Q: Which surface does this nanobody cover on its target, a bacterial BolA family transcriptional regulator?

Target: MKIEEMKQRLIQAYPDADANTEIEVIDLTGTADHWEVSVKSSAFQGLTRIEQHQHVMKAFAAELKTGEVHALSIRTAIKQ

Starting nanobody: QLQLVESGGGLVQPGGSLRLSCEASGFTFSSYDMGWYRQAPGKQRELVAYILSDGSTDYADSVKGRFTISRDNAKNTVYLQMNSLRPEDTAIYYCAKLSVDPRTIAFLYWGKGTPVTVSS

Structure prediction before any mutation:
């Protein structure tokens, strides 16, 4: 999976988030299978930390299932 | 060589109990957060519970009050005690190596999983 594909999924999943300042994707190892993602969105209002984590995991469900995404660090922030 | 080996899964009736174990090797167990995920047939893998290196815990609302996560650092083992089991708890349960901070939950490695079936 490429960095642009990762970012486009988050942009589609979080239309309220500014793609340049509120969505970030980092390939942690340069191997396209260890990722860090950061999302600031109003979709997280009222959600627990586990629920926010699960919300972001949905965007990569297929790649998590196949192991194409091996490791995923998920940072979330609630947008007011 | 990092390994997570789950055990304790099986077939159980609704209302029953089961204890899952996960033995870890290949890393400094006491320094990492640990968790359990589960994946039901046709559904997305979901985080069920986690336990920090300091022993603090958190749970998904769907299991809160029924499941208890614990760890034994001397045995490099994390446990999931599952009580009052329901058919919707049927899934493969995966032990996970995590890193958790105030804004971040990072899963770093999954085990192979242990199947749990809750059925009459």
């Amino acid at each position: 999976m490429k960095i642009e594909e990762m970012k486009q999924r988050l942009i589609q999943a979080y239309p309220d988030a500014d793609a340049n300042t509120e969505i970030e994707v980092i390939d942690l190892t340069g191997t396209a299978d260890h990722w860090e993602v950061s999302v600031k969105s109003s979709a997280f209002q009222g959600l627990t930390r586990i629920e926010q984590h699960q919300h972001v995991m949905k965007a990569f469900a297929a790649e998590l299932k196949t192991g194409e995404v091996h490791a995923l660090s998920i940072r979330t922030a609630i947008k007011q | 060589q990092l390994q997570l080996v789950e055990s304790g899964g099986g077939l159980v009736q609704p209302g029953g109990s089961l204890r899952l174990s996960c033995e870890a090797s290949g890393f400094t167990f006491s320094s990492y957060d640990m968790g359990w995920y589960r994946q039901a047939p046709g559904k997305q893998r979901e985080l069920v519970a986690y336990i920090l290196s300091d022993g603090s815990t958190d749970y998904a609302d769907s299991v809160k009050g029924r499941f208890t996560i614990s760890r034994d650092n001397a045995k490099n083992t994390v446990y999931l005690q599952m009580n009052s089991l329901r058919p919707e708890d049927t899934a493969i349960y995966y032990c996970a190596k995590l890193s958790v901070d105030p804004r971040t939950i990072a899963f770093l490695y999954w085990g192979k999983g242990t199947p749990v079936t809750v059925s009459s």

A: It covers a helical face, largely through framework residues, and the neighbouring strand, which pairs with its CDR3 backbone. The structures are computed, and every verdict on binding is a prediction from a modelled interface, not a measurement. Numbering runs sequentially along each chain, with no antibody scheme.

Q: What does I105P do in CDR3?

A: Ile105 rests against the target's Arg49 and His53 and shares a backbone hydrogen bond with its Ile74. With proline, predicted binding is far weaker. No reliable pose emerges; proline lacks an amide hydrogen and probably disrupts the strand pairing.

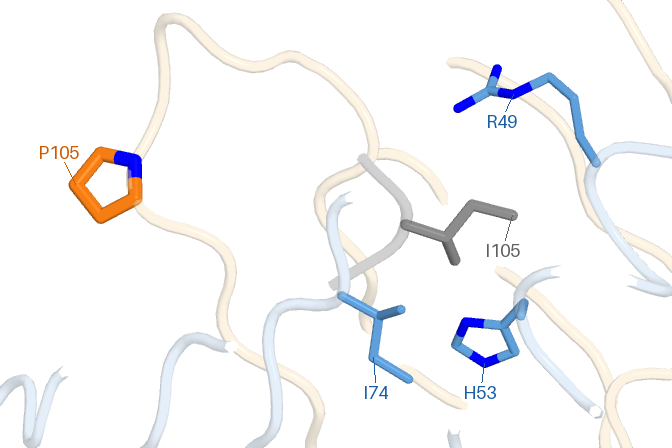
I105P laid onto the earlier pose, with the old side chain gray, the new one orange, and target Arg49, His53 and Ile74 blue. The close-ups each come from a single predicted structure, whose polar contacts are dashed; the text counts only contacts that most of the models share.

Q: And L108V?

A: Leu108, in CDR3, only grazes target His70 and Ala71. The mutant comes out behind in the prediction. Valine keeps no steady contact, though such a marginal loss may not be the whole explanation.

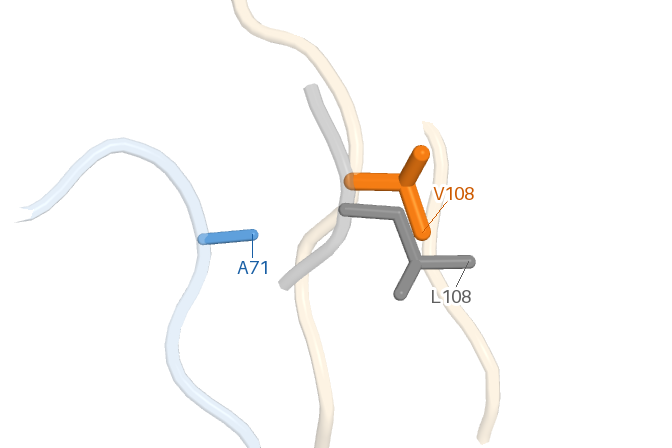
L108V beside target Ala71.

Q: How about T104E?

A: The backbone of CDR3's Thr104 hydrogen-bonds to target Arg49. Glutamate is expected to reduce affinity. It keeps that bond and adds a salt bridge to target Arg75 and a hydrogen bond to Ser73, but approaches the target's negative Glu36. Repulsion, or losing threonine's strand-favoring branched shape, may outweigh the gains.

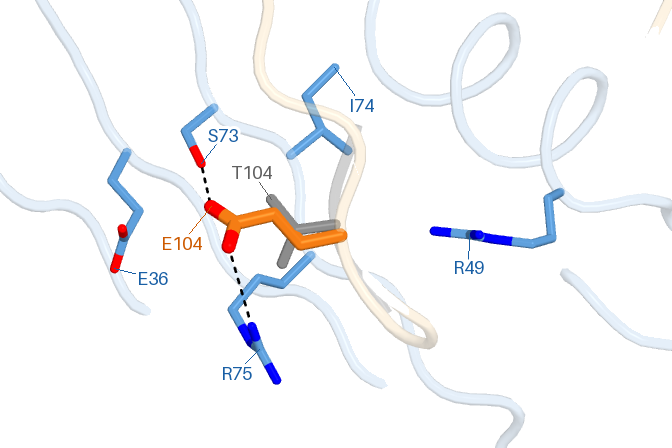
T104E among target Glu36, Arg49, Ser73 and Arg75.

Q: What happens with F107W?

A: Phe107, in CDR3, touches target Ala71 and pairs with the backbone of Leu72. The modelled interaction gets much weaker. The nanobody cannot be placed confidently, perhaps because the larger ring does not fit.

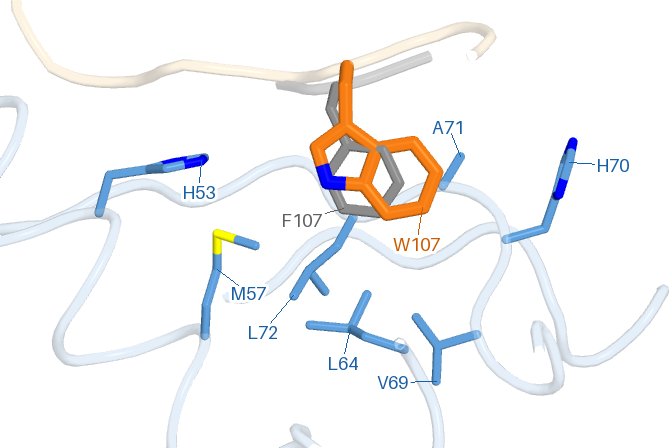
F107W with target Met57, Leu64, Ala71 and Leu72.

Q: And R103D?

A: Arg103 in CDR3 makes only a backbone-to-backbone hydrogen bond with target Thr76. Predicted binding is stronger with aspartate, and this mutant becomes the current lead. Asp103 retains the bond, lies against target Arg75 and forms a salt bridge with it, so complementary charge is the likely benefit.

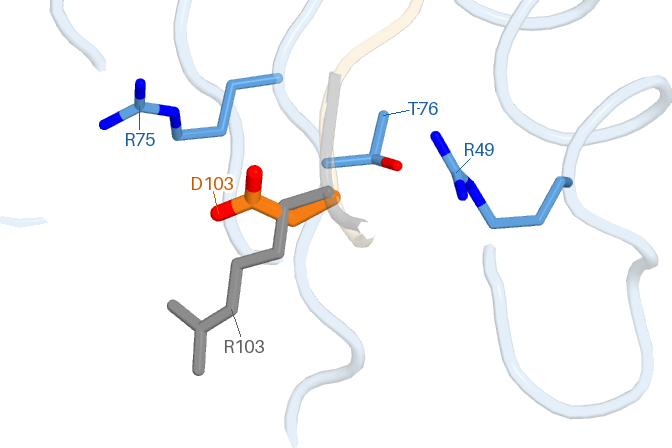
R103D near target Arg49, Arg75 and Thr76.

Q: What does T104L do on that background?

A: Thr104 now touches and hydrogen-bonds to target Arg75, besides its backbone bond to Arg49. Leucine is predicted to be damaging. It preserves the backbone bond and contacts target Ser73, Ile74 and Arg75, but loses the hydrogen bond to Arg75. Nonpolar bulk seems a poor substitute for compact threonine.

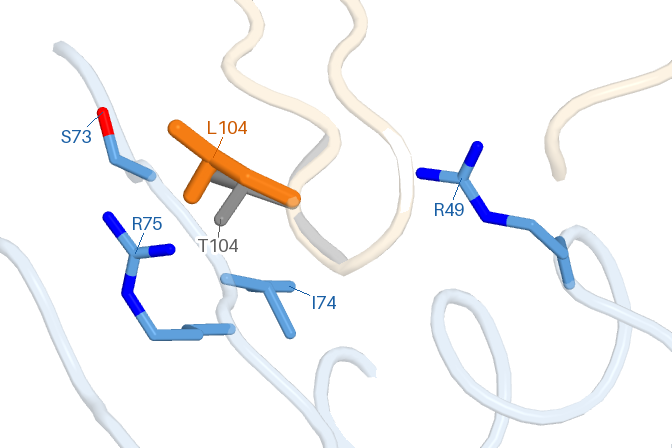
T104L alongside target Arg49, Ser73, Ile74 and Arg75.

Q: What about A106L?

A: Ala106 of CDR3 sits against target Ser73. This mutant falls far behind the current lead in the prediction. Leucine still touches Ser73, but the binder's Phe107 loses target Ala71, suggesting that bulk here displaces the neighbouring ring.

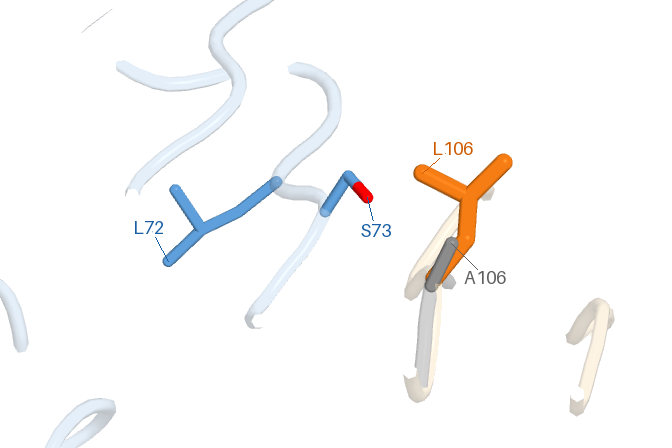
A106L by target Leu72 and Ser73.

Q: And D101S?

A: Asp101, in CDR3, hydrogen-bonds through its backbone to target Arg49. Serine is expected to enhance affinity, and it joins R103D in the current lead. Ser101 makes the same bond, so the contacts do not explain the gain.

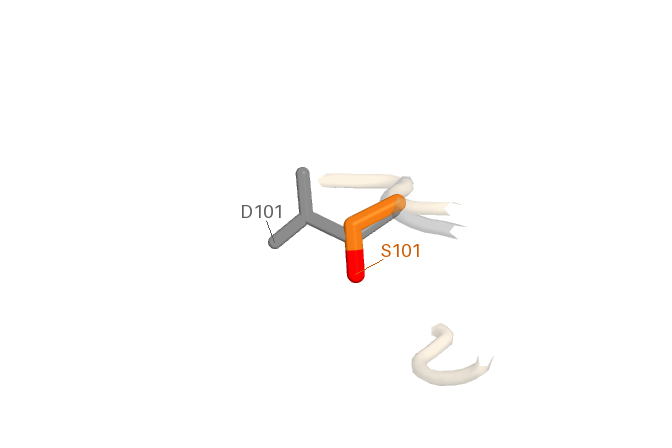
D101S, with no target residue near enough to draw.

Q: How does T104Q fare?

A: In the current lead, Thr104 touches target Ile74 and Arg75 and keeps its backbone bond to Arg49. Predicted binding is much weaker. Glutamine adds hydrogen bonds to target Glu36, Ser73 and Arg75, yet the Ile74 contact goes, and binder Phe107 loses target Leu64. Accommodating the longer side chain may shift the loop.

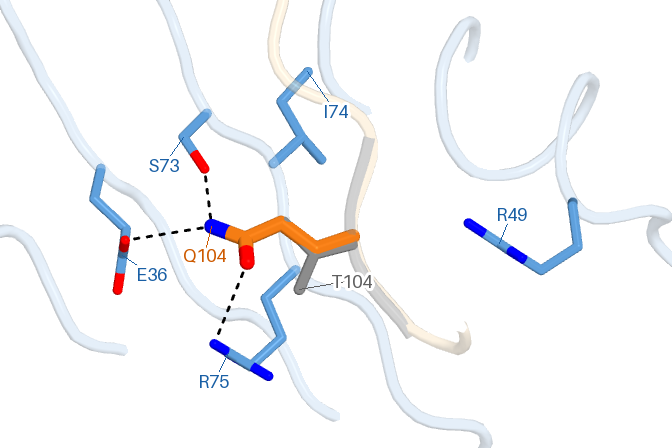
T104Q amid target Glu36, Ser73, Ile74 and Arg75.

Q: What of P102E?

A: Pro102 is another CDR3 residue whose backbone bonds to target Arg49. The edit is predicted to be advantageous and is carried forward with the other two. Glu102 keeps that bond, and binder Leu47 gains packing against target Gln54. Negative charge may suit the nearby target arginines, although no new salt bridge appears.

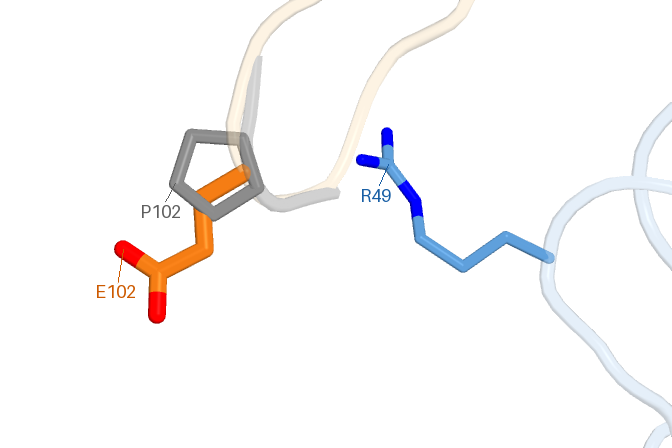
P102E next to target Arg49.

Q: What does Y50W do in CDR2?

A: The binder's Tyr50 leans on the target's Ile50. Tryptophan is expected to reduce affinity sharply. It reaches target Arg49 as well, and binder Phe107 gains packing on target Leu72, but framework Leu47 and Trp110 lose packing on target Gln54 and Met57, respectively. The bigger ring may tilt the framework away from the helix.

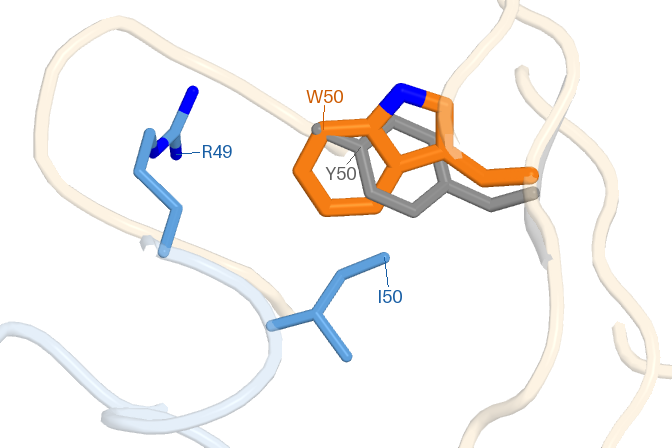
Y50W with target Arg49 and Ile50.

Q: And F107N?

A: Phe107 now nestles among target Met57, Leu64 and Ala71 while pairing with Leu72. With asparagine, the modelled interaction gets far weaker. Only the backbone bond survives there, and binder Leu47 loses its packing on target Gln54. A small polar amide presumably cannot cover this hydrophobic patch.

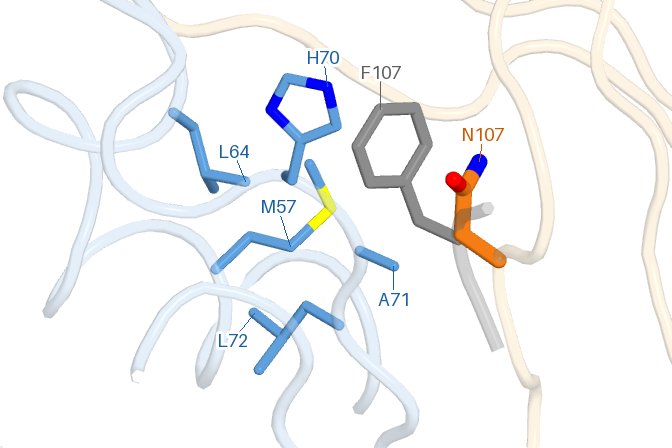
F107N near target Met57, Leu64, Ala71 and Leu72.

Q: What about F107V?

A: Valine replaces the same ring on target Met57, Leu64 and Ala71, and comes out behind in the prediction. Backbone pairing persists, and binder Trp110 gains a hydrogen bond to the backbone of target His70. However, the ring's contacts vanish, as does some framework packing on target Gln54 and Met57. Valine is hydrophobic but probably too short.

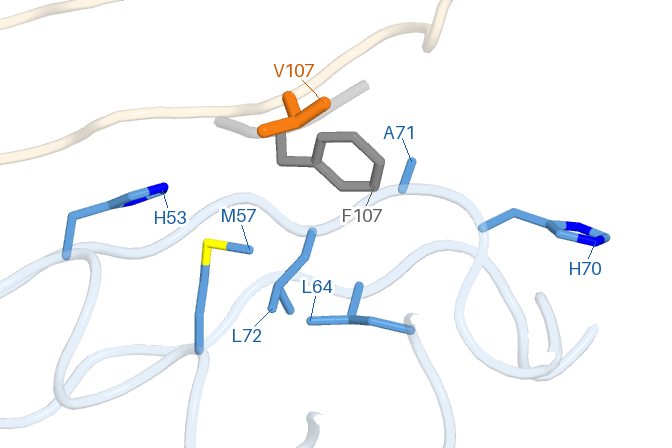
F107V with target Met57, Leu64, His70 and Ala71.

Q: How does Y50D compare with the current lead?

A: It removes the binder ring that lies on target Ile50, and is predicted to be severely damaging. No dependable pose results. A short, charged side chain is likely a poor partner for isoleucine.

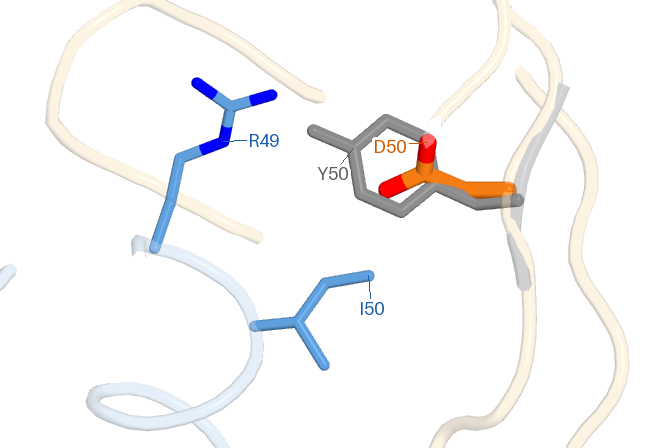
Y50D beside target Arg49 and Ile50.

Q: And I105H?

A: Ile105 supplies packing against target Arg49 and His53, plus backbone pairing with Ile74. Histidine leaves predicted binding far weaker. The pose is uncertain, but both this and proline suggest that the site favors a branched aliphatic residue suited to a strand.

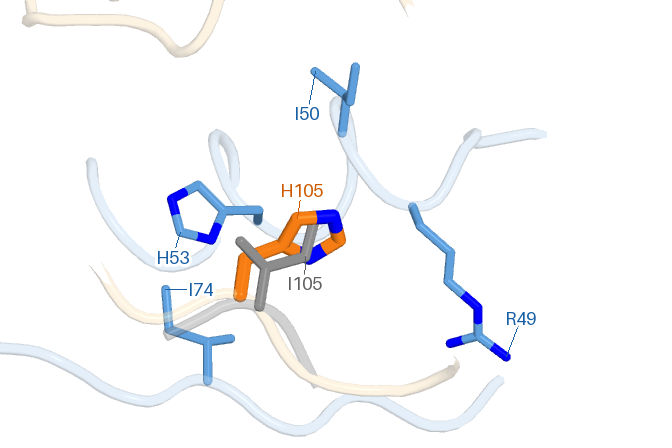
I105H among target Arg49, Ile50, His53 and Ile74.

Q: What does F107T do?

A: Phe107's contacts with target Met57, Leu64 and Ala71 are again at stake. The mutant comes out far behind in the prediction. Threonine holds only the backbone bond to target Leu72, while binder Glu46, Leu47 and Trp110 each lose a packing contact. It resembles valine in size, so its polarity may add to the cost.

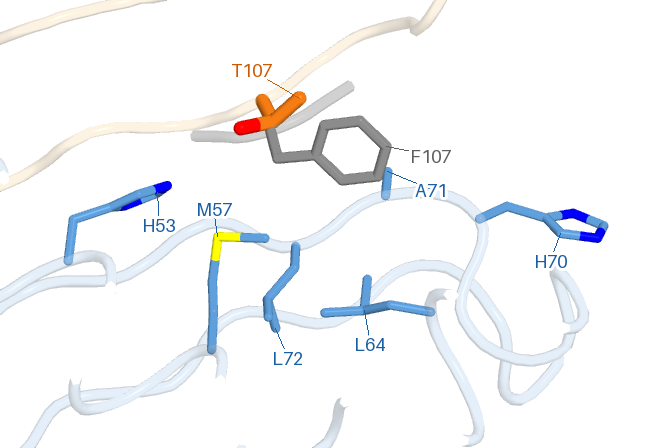
F107T by target Met57, Leu64, Ala71 and Leu72.

Q: And A106I?

A: Ala106 meets target Ser73 with only a methyl for a side chain. Isoleucine is expected to reduce affinity greatly. It still touches Ser73, but binder Thr104 loses its bond to target Arg49 and its contact with Ile74. As with leucine, extra bulk appears to unsettle nearby residues.

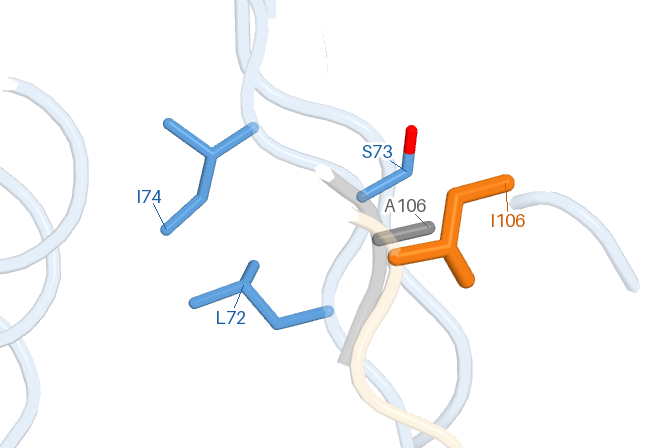
A106I alongside target Leu72, Ser73 and Ile74.

Q: Which design is best overall?

A: D101S/P102E/R103D, which has a confidently modelled interface and far stronger predicted binding than the start.

Its sequence: QLQLVESGGGLVQPGGSLRLSCEASGFTFSSYDMGWYRQAPGKQRELVAYILSDGSTDYADSVKGRFTISRDNAKNTVYLQMNSLRPEDTAIYYCAKLSVSEDTIAFLYWGKGTPVTVSS

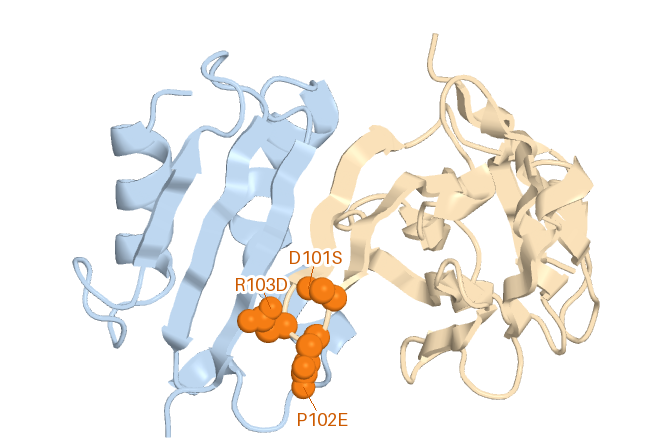
The final complex, with the target pale blue, the binder pale orange and the side chains of D101S/P102E/R103D as orange spheres.

Q: What does this target want from a binder?

A: The predictions favor a CDR3 backbone that pairs with target Leu72, Ile74 and Thr76 and hydrogen-bonds to Arg49. On the binder, they favor Asp103 facing the target's Arg75, compact Thr104, branched hydrophobic Ile105, small Ala106, and Phe107 filling the hydrophobic patch. Ser101, Glu102 and Leu108 are preferred for less obvious reasons. On the helical face, binder Tyr50 covers target Ile50, while framework Tyr37, Arg45, Glu46, Leu47 and Trp110 supply contacts that no edit tests directly.

The predictions disfavor longer side chains at binder position 104, proline or histidine at 105, bulk at 106, and either enlarging or removing the rings at 50 and 107. Extra contacts alone are a poor guide, since several mutants gain them and still come out behind in the prediction.